# Nanobody variants against bacterial 6-carboxy-5,6,7,8-tetrahydropterin synthase

A methionine, set in a loop between an arginine and a histidine, is the most distinctive residue of the site considered here on bacterial 6-carboxy-5,6,7,8-tetrahydropterin synthase. The binder is a nanobody (VHH) of 116 residues. Every statement about binding rests on the computed assessment of predicted structures, with neither structures nor outcomes measured.

Target sequence: MEEIELSKTFGFEAAHFLPNVPEGHKCKRMHGHSFRFAVYLKGEIDPHTGWIMDFGELKSIVKPILDEHLDHYVLNDVPGLENPTSENIAVWLWNQLKPKLPLLDKITLYETCTSSCVYRGPKK

Starting nanobody sequence: QLQLVESGGGLVQAGGSLRLSCTASGSTIAMGWFRQGPGKEREFVAVITVKAGRTYYVDSVKGRFTISRDNAKNTLYLQMNSLKSEDTAVYYCAAFSRSVPLEFYWGKGTRVTVSS

This is the structural model for those sequences.
């Protein structure tokens, strides 16, 4: 059975600020930002369906978390995101998604078109 | 679309106090104060989040300025104590609207002058 990595990209708009960066840093001020992230699942192809998971089902799991907690909110108000760096957002997303997506392998968060971070879950 | 109206600026002696107010015309997710001194760029002063009420200040005003909000009046405040001449600036109310786009909306500003 072949092992395949599946991914889907999601986005949300949010305001945030980074309270612990040095004075004068641009991110210390609250600002709005378009965030994009990719959810990666890893697993074996189902021999009947030919996929790892239906993309519609994946969307139905991820979108409510975005709509309820992140999209058009101030991230600093989200429990666990009081310091909402890209790294902490990626860890937060993992913690929300992993219980619902057992095949979750990594999350890549793009804060800008040129910067990202990758989280593969806690050390085993 | 979001309108912000500031008031409370004026002339005050060093060591004195002022309270700025800003009334918002619509729903916000965060509100704050920025200031622009003579010949300087606009700088962040303080912000408060609407849902959790979390506050953050630039280091130069910590312990002297207090940001707060009255939910019933949809009004943002900045209590400024122990004022210094370097606090002289036009103070701008700013907010993120819950609607769109997710950018700061700005008031027209209120002038604060701190004399020696």
């Amino acid at each position: 059975m072949e092992e395949i990595e599946l991914s889907k990209t999601f986005g949300f708009e949010a305001a945030h600020f980074l309270p612990n960066v040095p004075e004068g840093h641009k991110c210390k001020r609250m600002h709005g930002h378009s965030f994009r992230f990719a959810v990666y699942l890893k697993g074996e192809i189902d021999p009947h369906t030919g996929w790892i998971m239906d993309f519609g089902e994946l969307k139905s799991i991820v979108k409510p978390i975005l709509d309820e907690h992140l999209d058009h909110y101030v991230l600093n108000d989200v429990p666990g995101l009081e310091n909402p760096t890209s790294e902490n957002i990626a860890v937060w997303l993992w913690n929300q998604l992993k219980p619902k997506l057992p095949l979750l392998d990594k999350i890549t968060l793009y804060e800008t078109c040129t910067s990202s971070c990758v989280y593969r879950g806690p050390k085993k | 679309q979001l309108q912000l109206v500031e008031s409370g600026g004026g002339l005050v002696q060093a060591g004195g106090s002022l309270r700025l107010s800003c009334t918002a015309s619509g729903s916000t997710i965060a509100m704050g104060w920025f200031r622009q001194g003579p010949g300087k760029e606009r700088e962040f002063v303080a912000v408060i989040t609407v849902k959790a009420g979390r506050t953050y200040y630039v280091d130069s005003v910590k312990g002297r300025f207090t940001i707060s909000r009255d939910n019933a009046k949809n009004t943002l405040y900045l209590q400024m104590n122990s004022l210094k001449s370097e606090d002289t600036a036009v103070y701008y109310c700013a907010a993120f609207s819950r609607s769109v786009p997710l950018e700061f909306y700005w008031g027209k500003g209120t002038r604060v002058t701190v004399s020696s």

Residues are numbered sequentially along each chain, not by an antibody scheme. Each candidate carries one replacement and is compared with the incumbent, the highest-ranking design up to that point. The first incumbent is the starting nanobody, which cannot be placed on the target with confidence.

## Side chains across the binding loops

Candidate 1 carries p.Thr49Ile in the second complementarity-determining region (CDR2), where the threonine has no assignable partners because the starting pose is uncertain. It ranks lower than the incumbent. The variant is not reliably placed either, so contacts cannot explain the cost of exchanging a hydroxyl for more hydrocarbon.

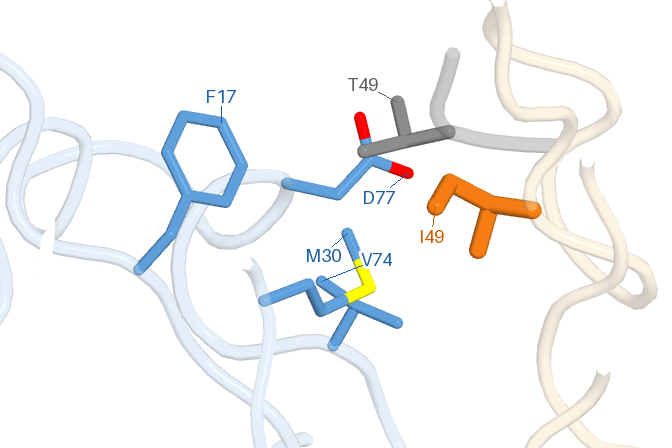
Close-up of p.Thr49Ile, with the old side chain in gray, the new one in orange, and target Phe17, Met30, Val74 and Asp77 in blue. These views use one predicted model apiece and draw its polar contacts as dashes; the text goes by what most predictions agree on, which may be fewer bonds.

Candidate 2 introduces p.Ile29His in CDR1, putting a polar ring in place of an aliphatic side chain whose contacts are likewise undefined. Predicted affinity decreases. The pose remains uncertain and offers no structural reason.

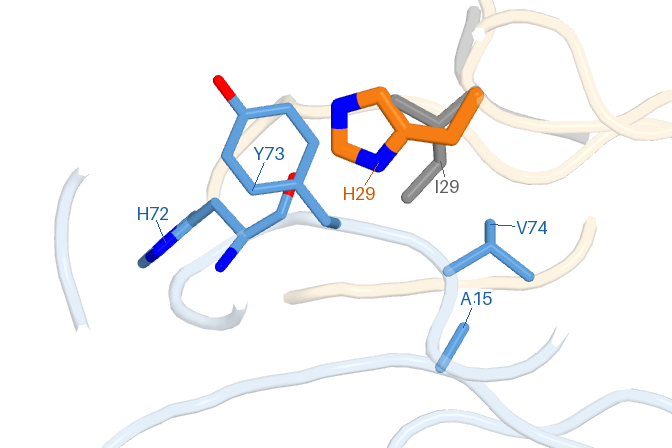
The p.Ile29His replacement is shown with target Ala15, His72, Tyr73 and Val74.

In candidate 3, p.Ile29Tyr exchanges the same isoleucine for a larger aromatic residue. The result is a poorer predicted binder, again without a dependable pose to interpret, and the starting design remains the incumbent.

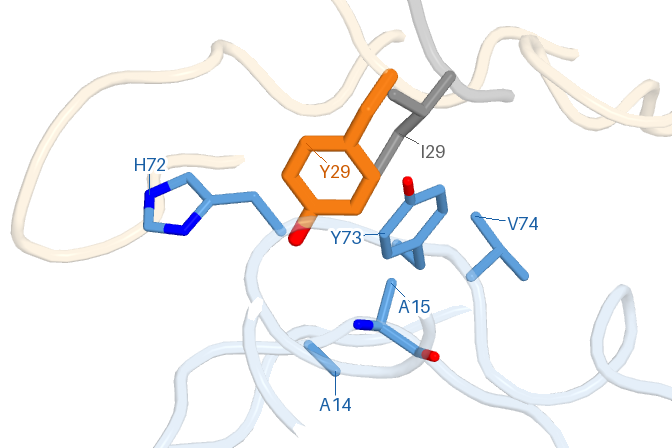
Target Ala14, Ala15, His72, Tyr73 and Val74 are drawn around p.Ile29Tyr.

Candidate 4 carries p.Phe104Trp near the end of CDR3, enlarging an aromatic residue that has no established contacts. It ranks far higher and becomes the incumbent. The complex now has a confident pose, in which binder Trp104 lies against target Met30 and hydrogen-bonds to its backbone. Tryptophan offers a broader face than phenylalanine and an NH donor that phenylalanine lacks, a combination that plausibly anchors CDR3 on this target loop.

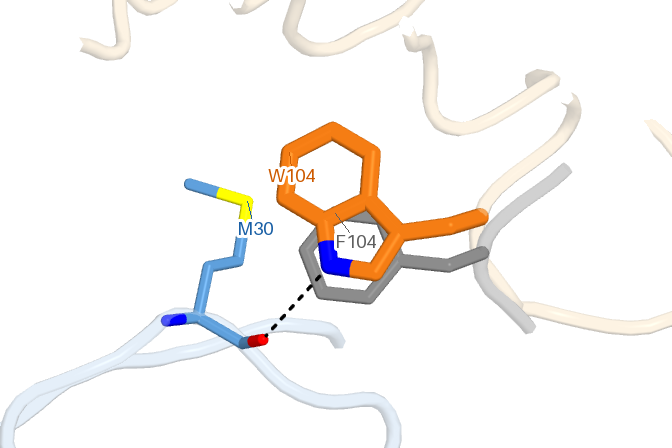
The p.Phe104Trp replacement appears beside target Met30.

## The acidic edge and the nonpolar center

Candidate 5 reverses a CDR2 charge with p.Arg54Asp. In the incumbent, the arginine rests against target Glu82, forms a salt bridge with it and hydrogen-bonds to the backbone of target Asn76. The predicted loss is large, and the variant can no longer be placed reliably. Aspartate is short, cannot serve as the same donor and brings negative charge toward an acidic surface, all of which probably count against it.

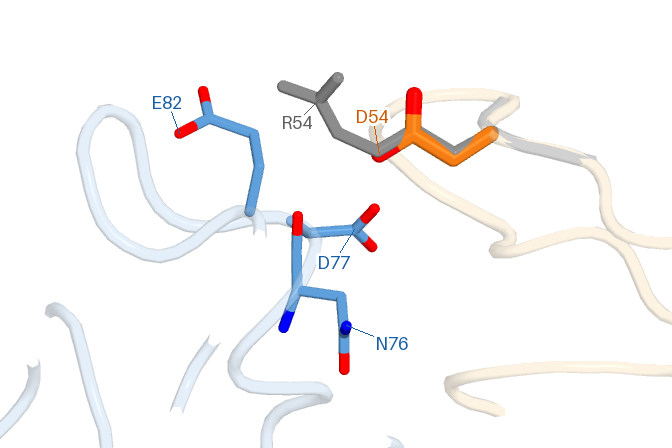
The p.Arg54Asp variant is laid onto the incumbent's pose, with target Asn76, Asp77 and Glu82.

Candidate 6, p.Ile29Val, trims one carbon from the CDR1 side chain that sits against target Tyr73 and Val74. Predicted affinity decreases sharply. Valine still reaches Val74 but not Tyr73, and binder Arg98 stops packing against target His72, although binder Phe96 gains contact with target Gly32. The full length of isoleucine seems necessary to span this patch.

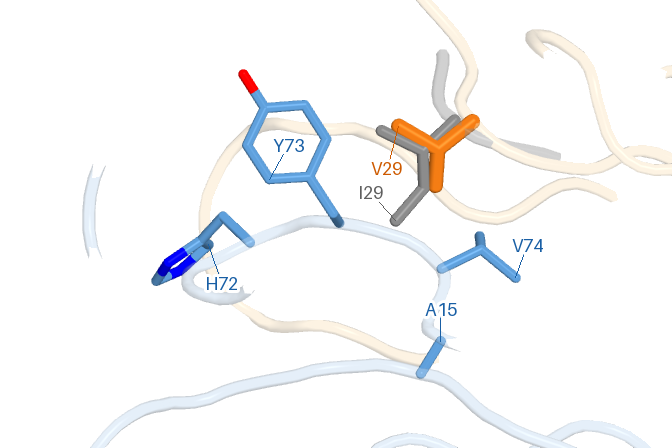
Close-up of p.Ile29Val among target Ala15, His72, Tyr73 and Val74.

In candidate 7, p.Phe96Val removes a CDR3 ring that covers target Ala15, Met30 and His31. The candidate underperforms in silico. Valine only grazes Met30, and although binder Val100 picks up target Glu13, other loops lose contacts: binder Ile29 with target Tyr73, the packing of binder Lys51 against target Asp77, and the salt bridge from binder Arg54 to target Glu82. The ring may therefore both fill the center and help seat the surrounding loops.

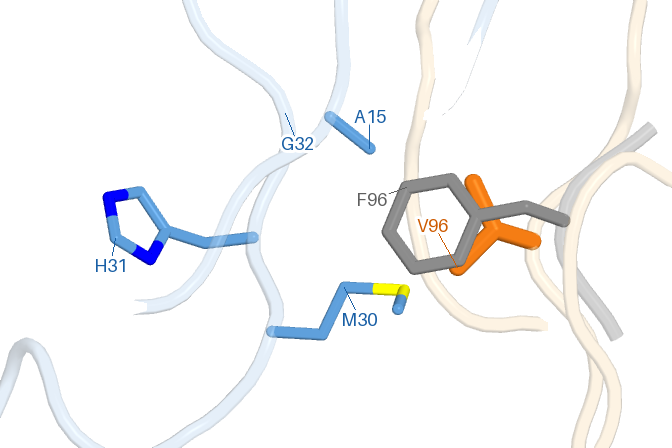
Target Ala15, Met30, His31 and Gly32 are shown with p.Phe96Val.

Candidate 8 carries p.Ala30Leu in CDR1, where the binder's alanine touches target Met30. It ranks far below the incumbent. Leucine contacts both Met30 and Val74 of the target, and binder Phe96 gains target Gly32, but the binder's framework residue Phe44 parts from target Arg29. A possible reading is that extra bulk in a tight space shifts the nanobody, so that added local contact worsens the overall fit.

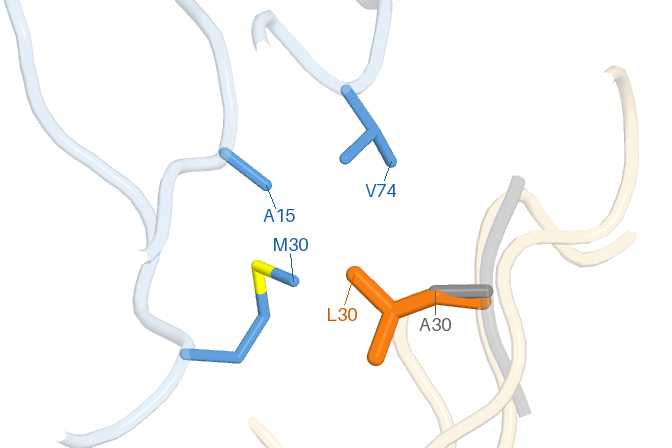
The p.Ala30Leu replacement is drawn with target Ala15, Met30 and Val74.

## CDR3 along the target strands

Candidate 9 introduces p.Leu102Gln in CDR3, where the leucine leans on target Glu13, Ala14 and His72. Predicted affinity is essentially unchanged, and the incumbent stays. Glutamine hydrogen-bonds to Glu13, and its backbone pairs with that of target Gly32. Elsewhere, binder Tyr56 gains hydrogen bonds to target Glu23 and Lys28 and packs against the latter, while binder Val100 leaves target His72. The new polar contacts appear to offset the lost packing without exceeding it.

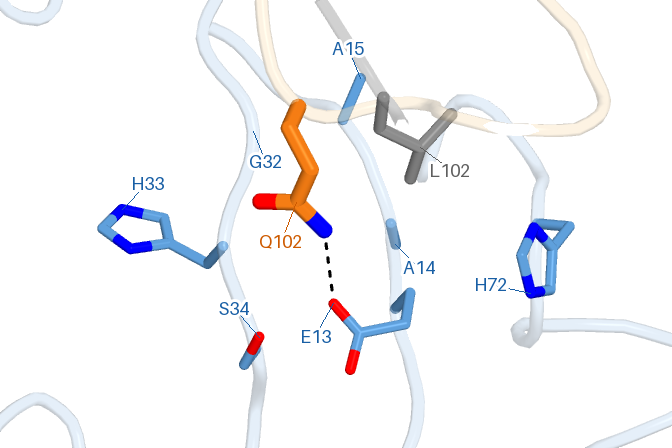
Close-up of p.Leu102Gln with target residues including Glu13, Ala14, Gly32 and His72.

Candidate 10, p.Leu102Ser, puts a much smaller residue in place of the same leucine. It ranks about level with the incumbent and is not carried forward. Serine merely brushes target Gly32, but binder Pro101 now meets target Glu13 and His72 as binder Val100 gives up the histidine. This stretch of CDR3 seems able to redistribute its contacts, which would explain its tolerance of both glutamine and serine.

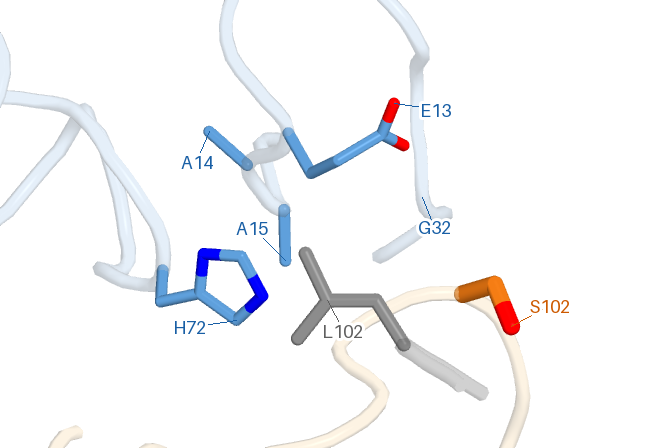
Target Glu13, Ala14, Ala15, Gly32 and His72 are drawn around p.Leu102Ser.

In candidate 11, p.Phe96Thr substitutes a small polar residue for the ring over target Ala15, Met30 and His31. This is a much poorer predicted binder, and no trustworthy pose remains. Threonine resembles valine in shape and presumably leaves a similar gap, with the added burden of a hydroxyl in a position suited to nonpolar packing.

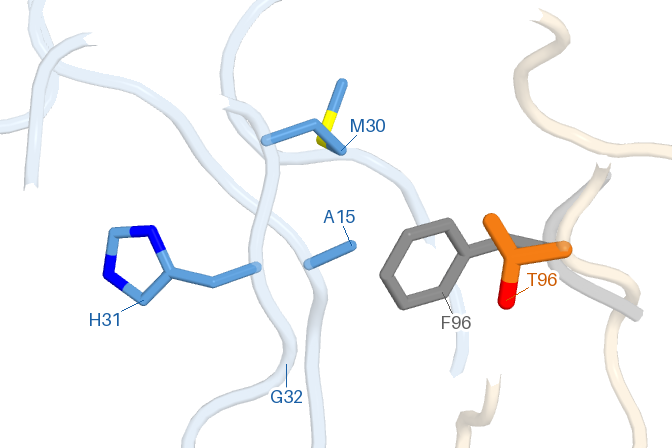
The p.Phe96Thr replacement appears with target Ala15, Met30, His31 and Gly32.

## Around target Tyr73 and Asp77

Candidate 12 carries p.Thr49Asn. In the incumbent, this CDR2 threonine sits against target Asp77 and hydrogen-bonds to it. The candidate underperforms by a wide margin in silico, and its placement becomes uncertain. Asparagine can also donate hydrogen bonds, but with a different reach and without threonine's branch near the backbone. Since branched, nonpolar isoleucine also ranks lower in the starting design, the position may need the compact shape and the hydroxyl together.

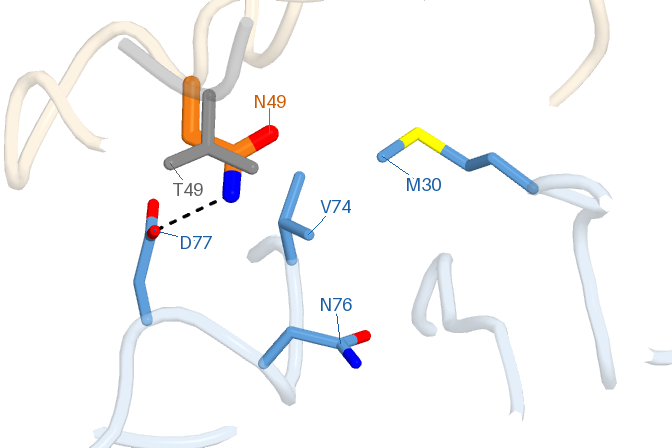
Close-up of p.Thr49Asn with target Met30, Val74, Asn76 and Asp77.

Candidate 13, p.Ile29Arg, places a long, charged side chain where the CDR1 isoleucine meets target Tyr73 and Val74. A large predicted loss follows. With no reliable pose the cause can only be inferred, but a flexible, strongly solvated residue is an unlikely substitute for compact hydrophobic packing.

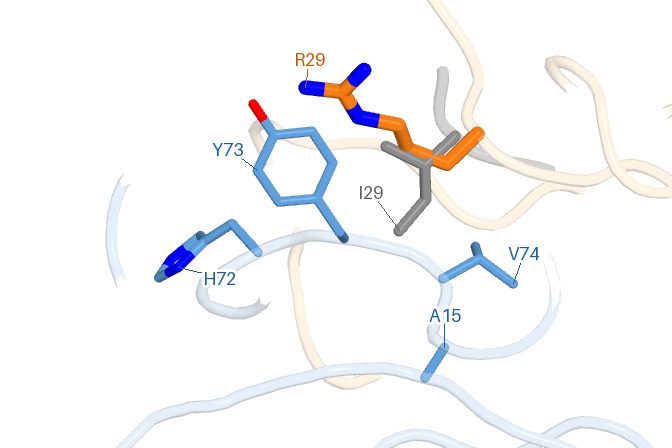
Target Ala15, His72, Tyr73 and Val74 are shown beside p.Ile29Arg.

Candidate 14 introduces p.Lys51Arg in CDR2, where the lysine lies along target Asp77 and hydrogen-bonds to it through its own backbone. Predicted affinity increases, and the candidate becomes the incumbent, with Trp104 retained. Arginine preserves these interactions, extends its packing to target Tyr73 and hydrogen-bonds to the backbone of target His69. Binder Arg98 also gains a hydrogen bond to the backbone of target Asp71. Because the charge is the same, the benefit probably comes from the longer reach and flat guanidinium group, which suits an aromatic neighbor.

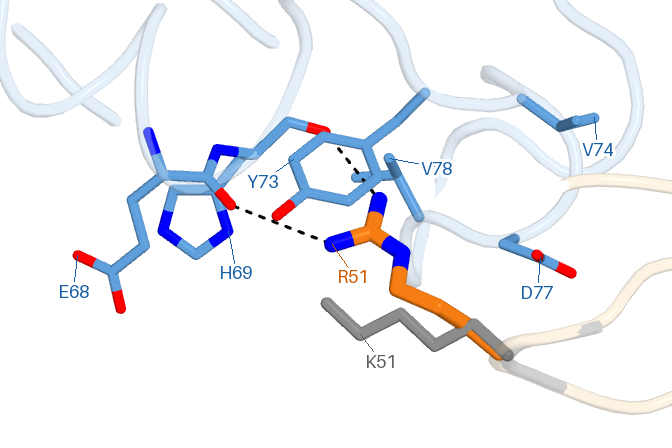
The p.Lys51Arg replacement is drawn with target Glu68, His69, Tyr73, Val74, Asp77 and Val78.

## The flank and turn of CDR2

In candidate 15, p.Tyr56Pro alters the far edge of CDR2. The tyrosine packs against target Phe17 and Lys28 and hydrogen-bonds to target Glu23 and Lys28. The candidate outperforms the incumbent in silico and succeeds it, carrying Arg51 and Trp104 forward. Proline keeps only the Phe17 contact, and the hydrogen bonds from binder Arg51 and Arg98 to the backbones of target His69 and Asp71 disappear. The contacts do not explain this gain. Proline may restrain the backbone favorably, and the lost hydrogen bonds may be worth little.

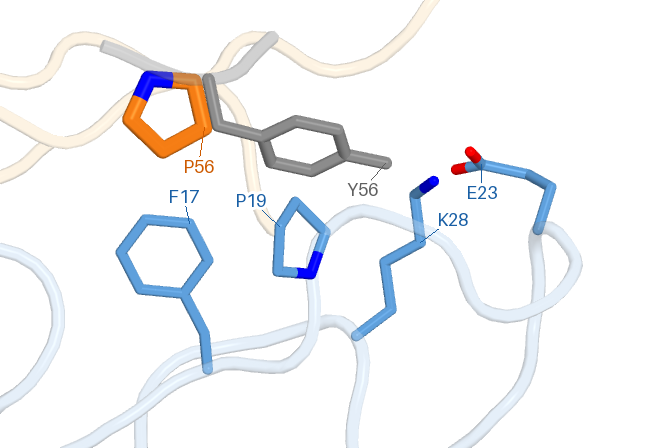
Close-up of p.Tyr56Pro with target Phe17, Pro19, Glu23 and Lys28.

Candidate 16 carries p.Val50Tyr, at a CDR2 residue in only marginal contact with target Asp77. The ranking is about the same, so the incumbent is kept. Tyrosine makes equally slight contact with Asp77, suggesting that the added ring points away from the interface.

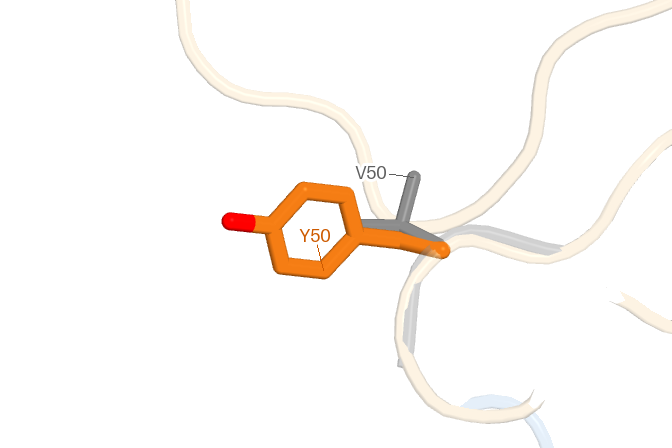
The p.Val50Tyr replacement is shown with no target residue near enough to be drawn.

Candidate 17, p.Ala52Asn, adds an amide to a CDR2 residue that touches target Asp77 and hydrogen-bonds to it through the binder backbone. It is a poorer predicted binder. Asparagine retains those contacts and adds a hydrogen bond to the Asp77 backbone, while binder Arg98 regains its bond to the backbone of target Asp71. These additions do not account for the loss, though the cost of desolvating and ordering the amide might.

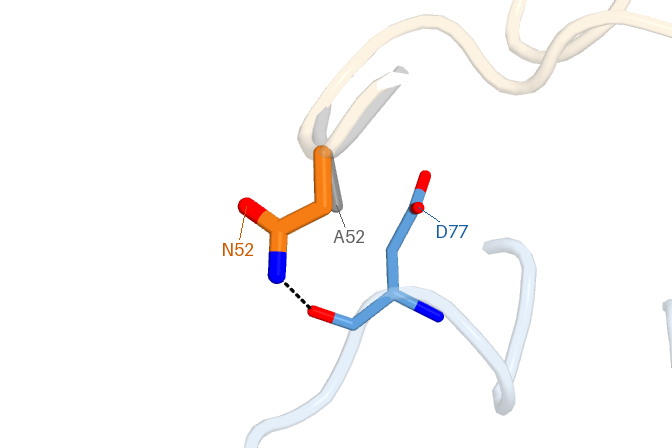
Target Asp77 is drawn next to p.Ala52Asn.

In candidate 18, p.Gly53Arg gives a side chain to a CDR2 glycine that only skims target Asp77. Predicted affinity decreases steeply. The arginine finds no consistent partner despite the acidic surface nearby, and binder Arg98 loses its hydrogen bond to target Tyr73. Glycine permits backbone angles that other residues disfavor, so it may be needed to shape this turn.

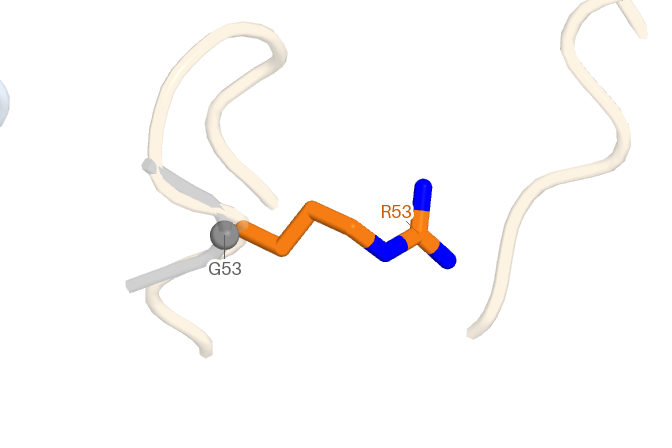
Close-up of p.Gly53Arg, with no target residue within drawing distance.

## CDR1 against the target's aromatic loop

Candidate 19 applies p.Ile29Tyr to the present incumbent, in which the isoleucine rests on target Tyr73 and Val74. It ranks far lower. Tyrosine keeps those partners and also reaches target His72, but binder Arg98 loses its hydrogen bond to the His72 backbone and its packing against Tyr73. Binder Leu102 trades target Ala14 for target His33, and binder Pro101 moves onto His72. The larger ring appears to intrude on space used by CDR3. Together with the histidine, valine and arginine variants, this suggests a position closely matched to isoleucine in size and polarity.

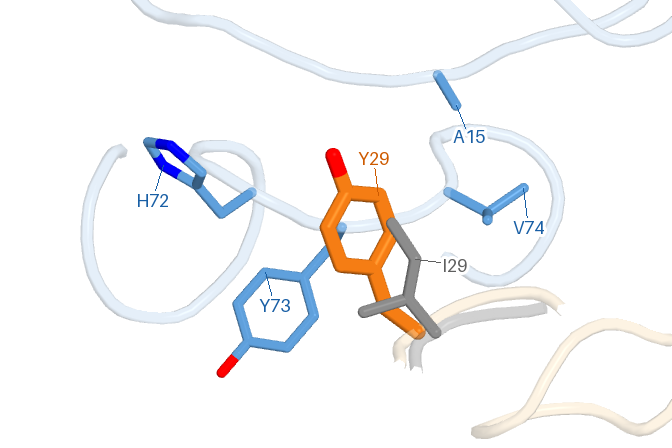
The p.Ile29Tyr replacement appears with target Ala15, His72, Tyr73 and Val74.

## The whole interface

The best design overall is candidate 15, which combines p.Phe104Trp, p.Lys51Arg and p.Tyr56Pro. It ranks far higher than the starting nanobody, and its interface is predicted with confidence.

Final nanobody sequence: QLQLVESGGGLVQAGGSLRLSCTASGSTIAMGWFRQGPGKEREFVAVITVRAGRTPYVDSVKGRFTISRDNAKNTLYLQMNSLKSEDTAVYYCAAFSRSVPLEWYWGKGTRVTVSS

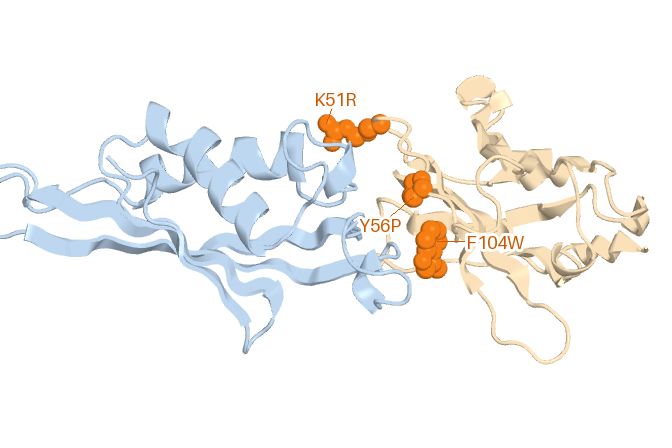
The final complex is shown with the target in pale blue, the binder in pale orange and the side chains that differ from the start as orange spheres.

The predictions favor a binder that surrounds target Met30 with well-fitted nonpolar groups. On the nanobody, these are a tryptophan at 104 that both packs and hydrogen-bonds, a phenylalanine at 96 that also covers target Ala15, His31 and Gly32, and a small alanine at 30. Binder Val47 joins this cluster and binder Phe44 meets target Arg29, although neither is varied here. Alongside, isoleucine is favored at binder position 29, where it spans target Tyr73 and Val74 while leaving room for binder Arg98 to engage target His72 and Tyr73.

At the acidic edge, the predictions favor a CDR2 that gathers hydrogen-bond donors around target Asp77, using the side chain of binder Thr49 and the backbones of binder Arg51 and Ala52. Arginine suits binder position 51, where it reaches target Tyr73, and position 54, where it pairs with target Glu82, but glycine is preferred at 53. Proline is favored over tyrosine at binder position 56, beside target Phe17. Binder positions 50 and 102 tolerate the replacements tried, without predicted benefit.

The changes to avoid in the binder, on this computed evidence, are shrinking the side chains at 29 or 96, enlarging those at 29, 30, 52 or 53, exchanging Thr49 for isoleucine or asparagine, and placing an acidic residue at 54. Extra contacts at a replaced residue are an unreliable guide, and the predictions generally favor side chains that fit their own space while leaving the neighboring loops seated.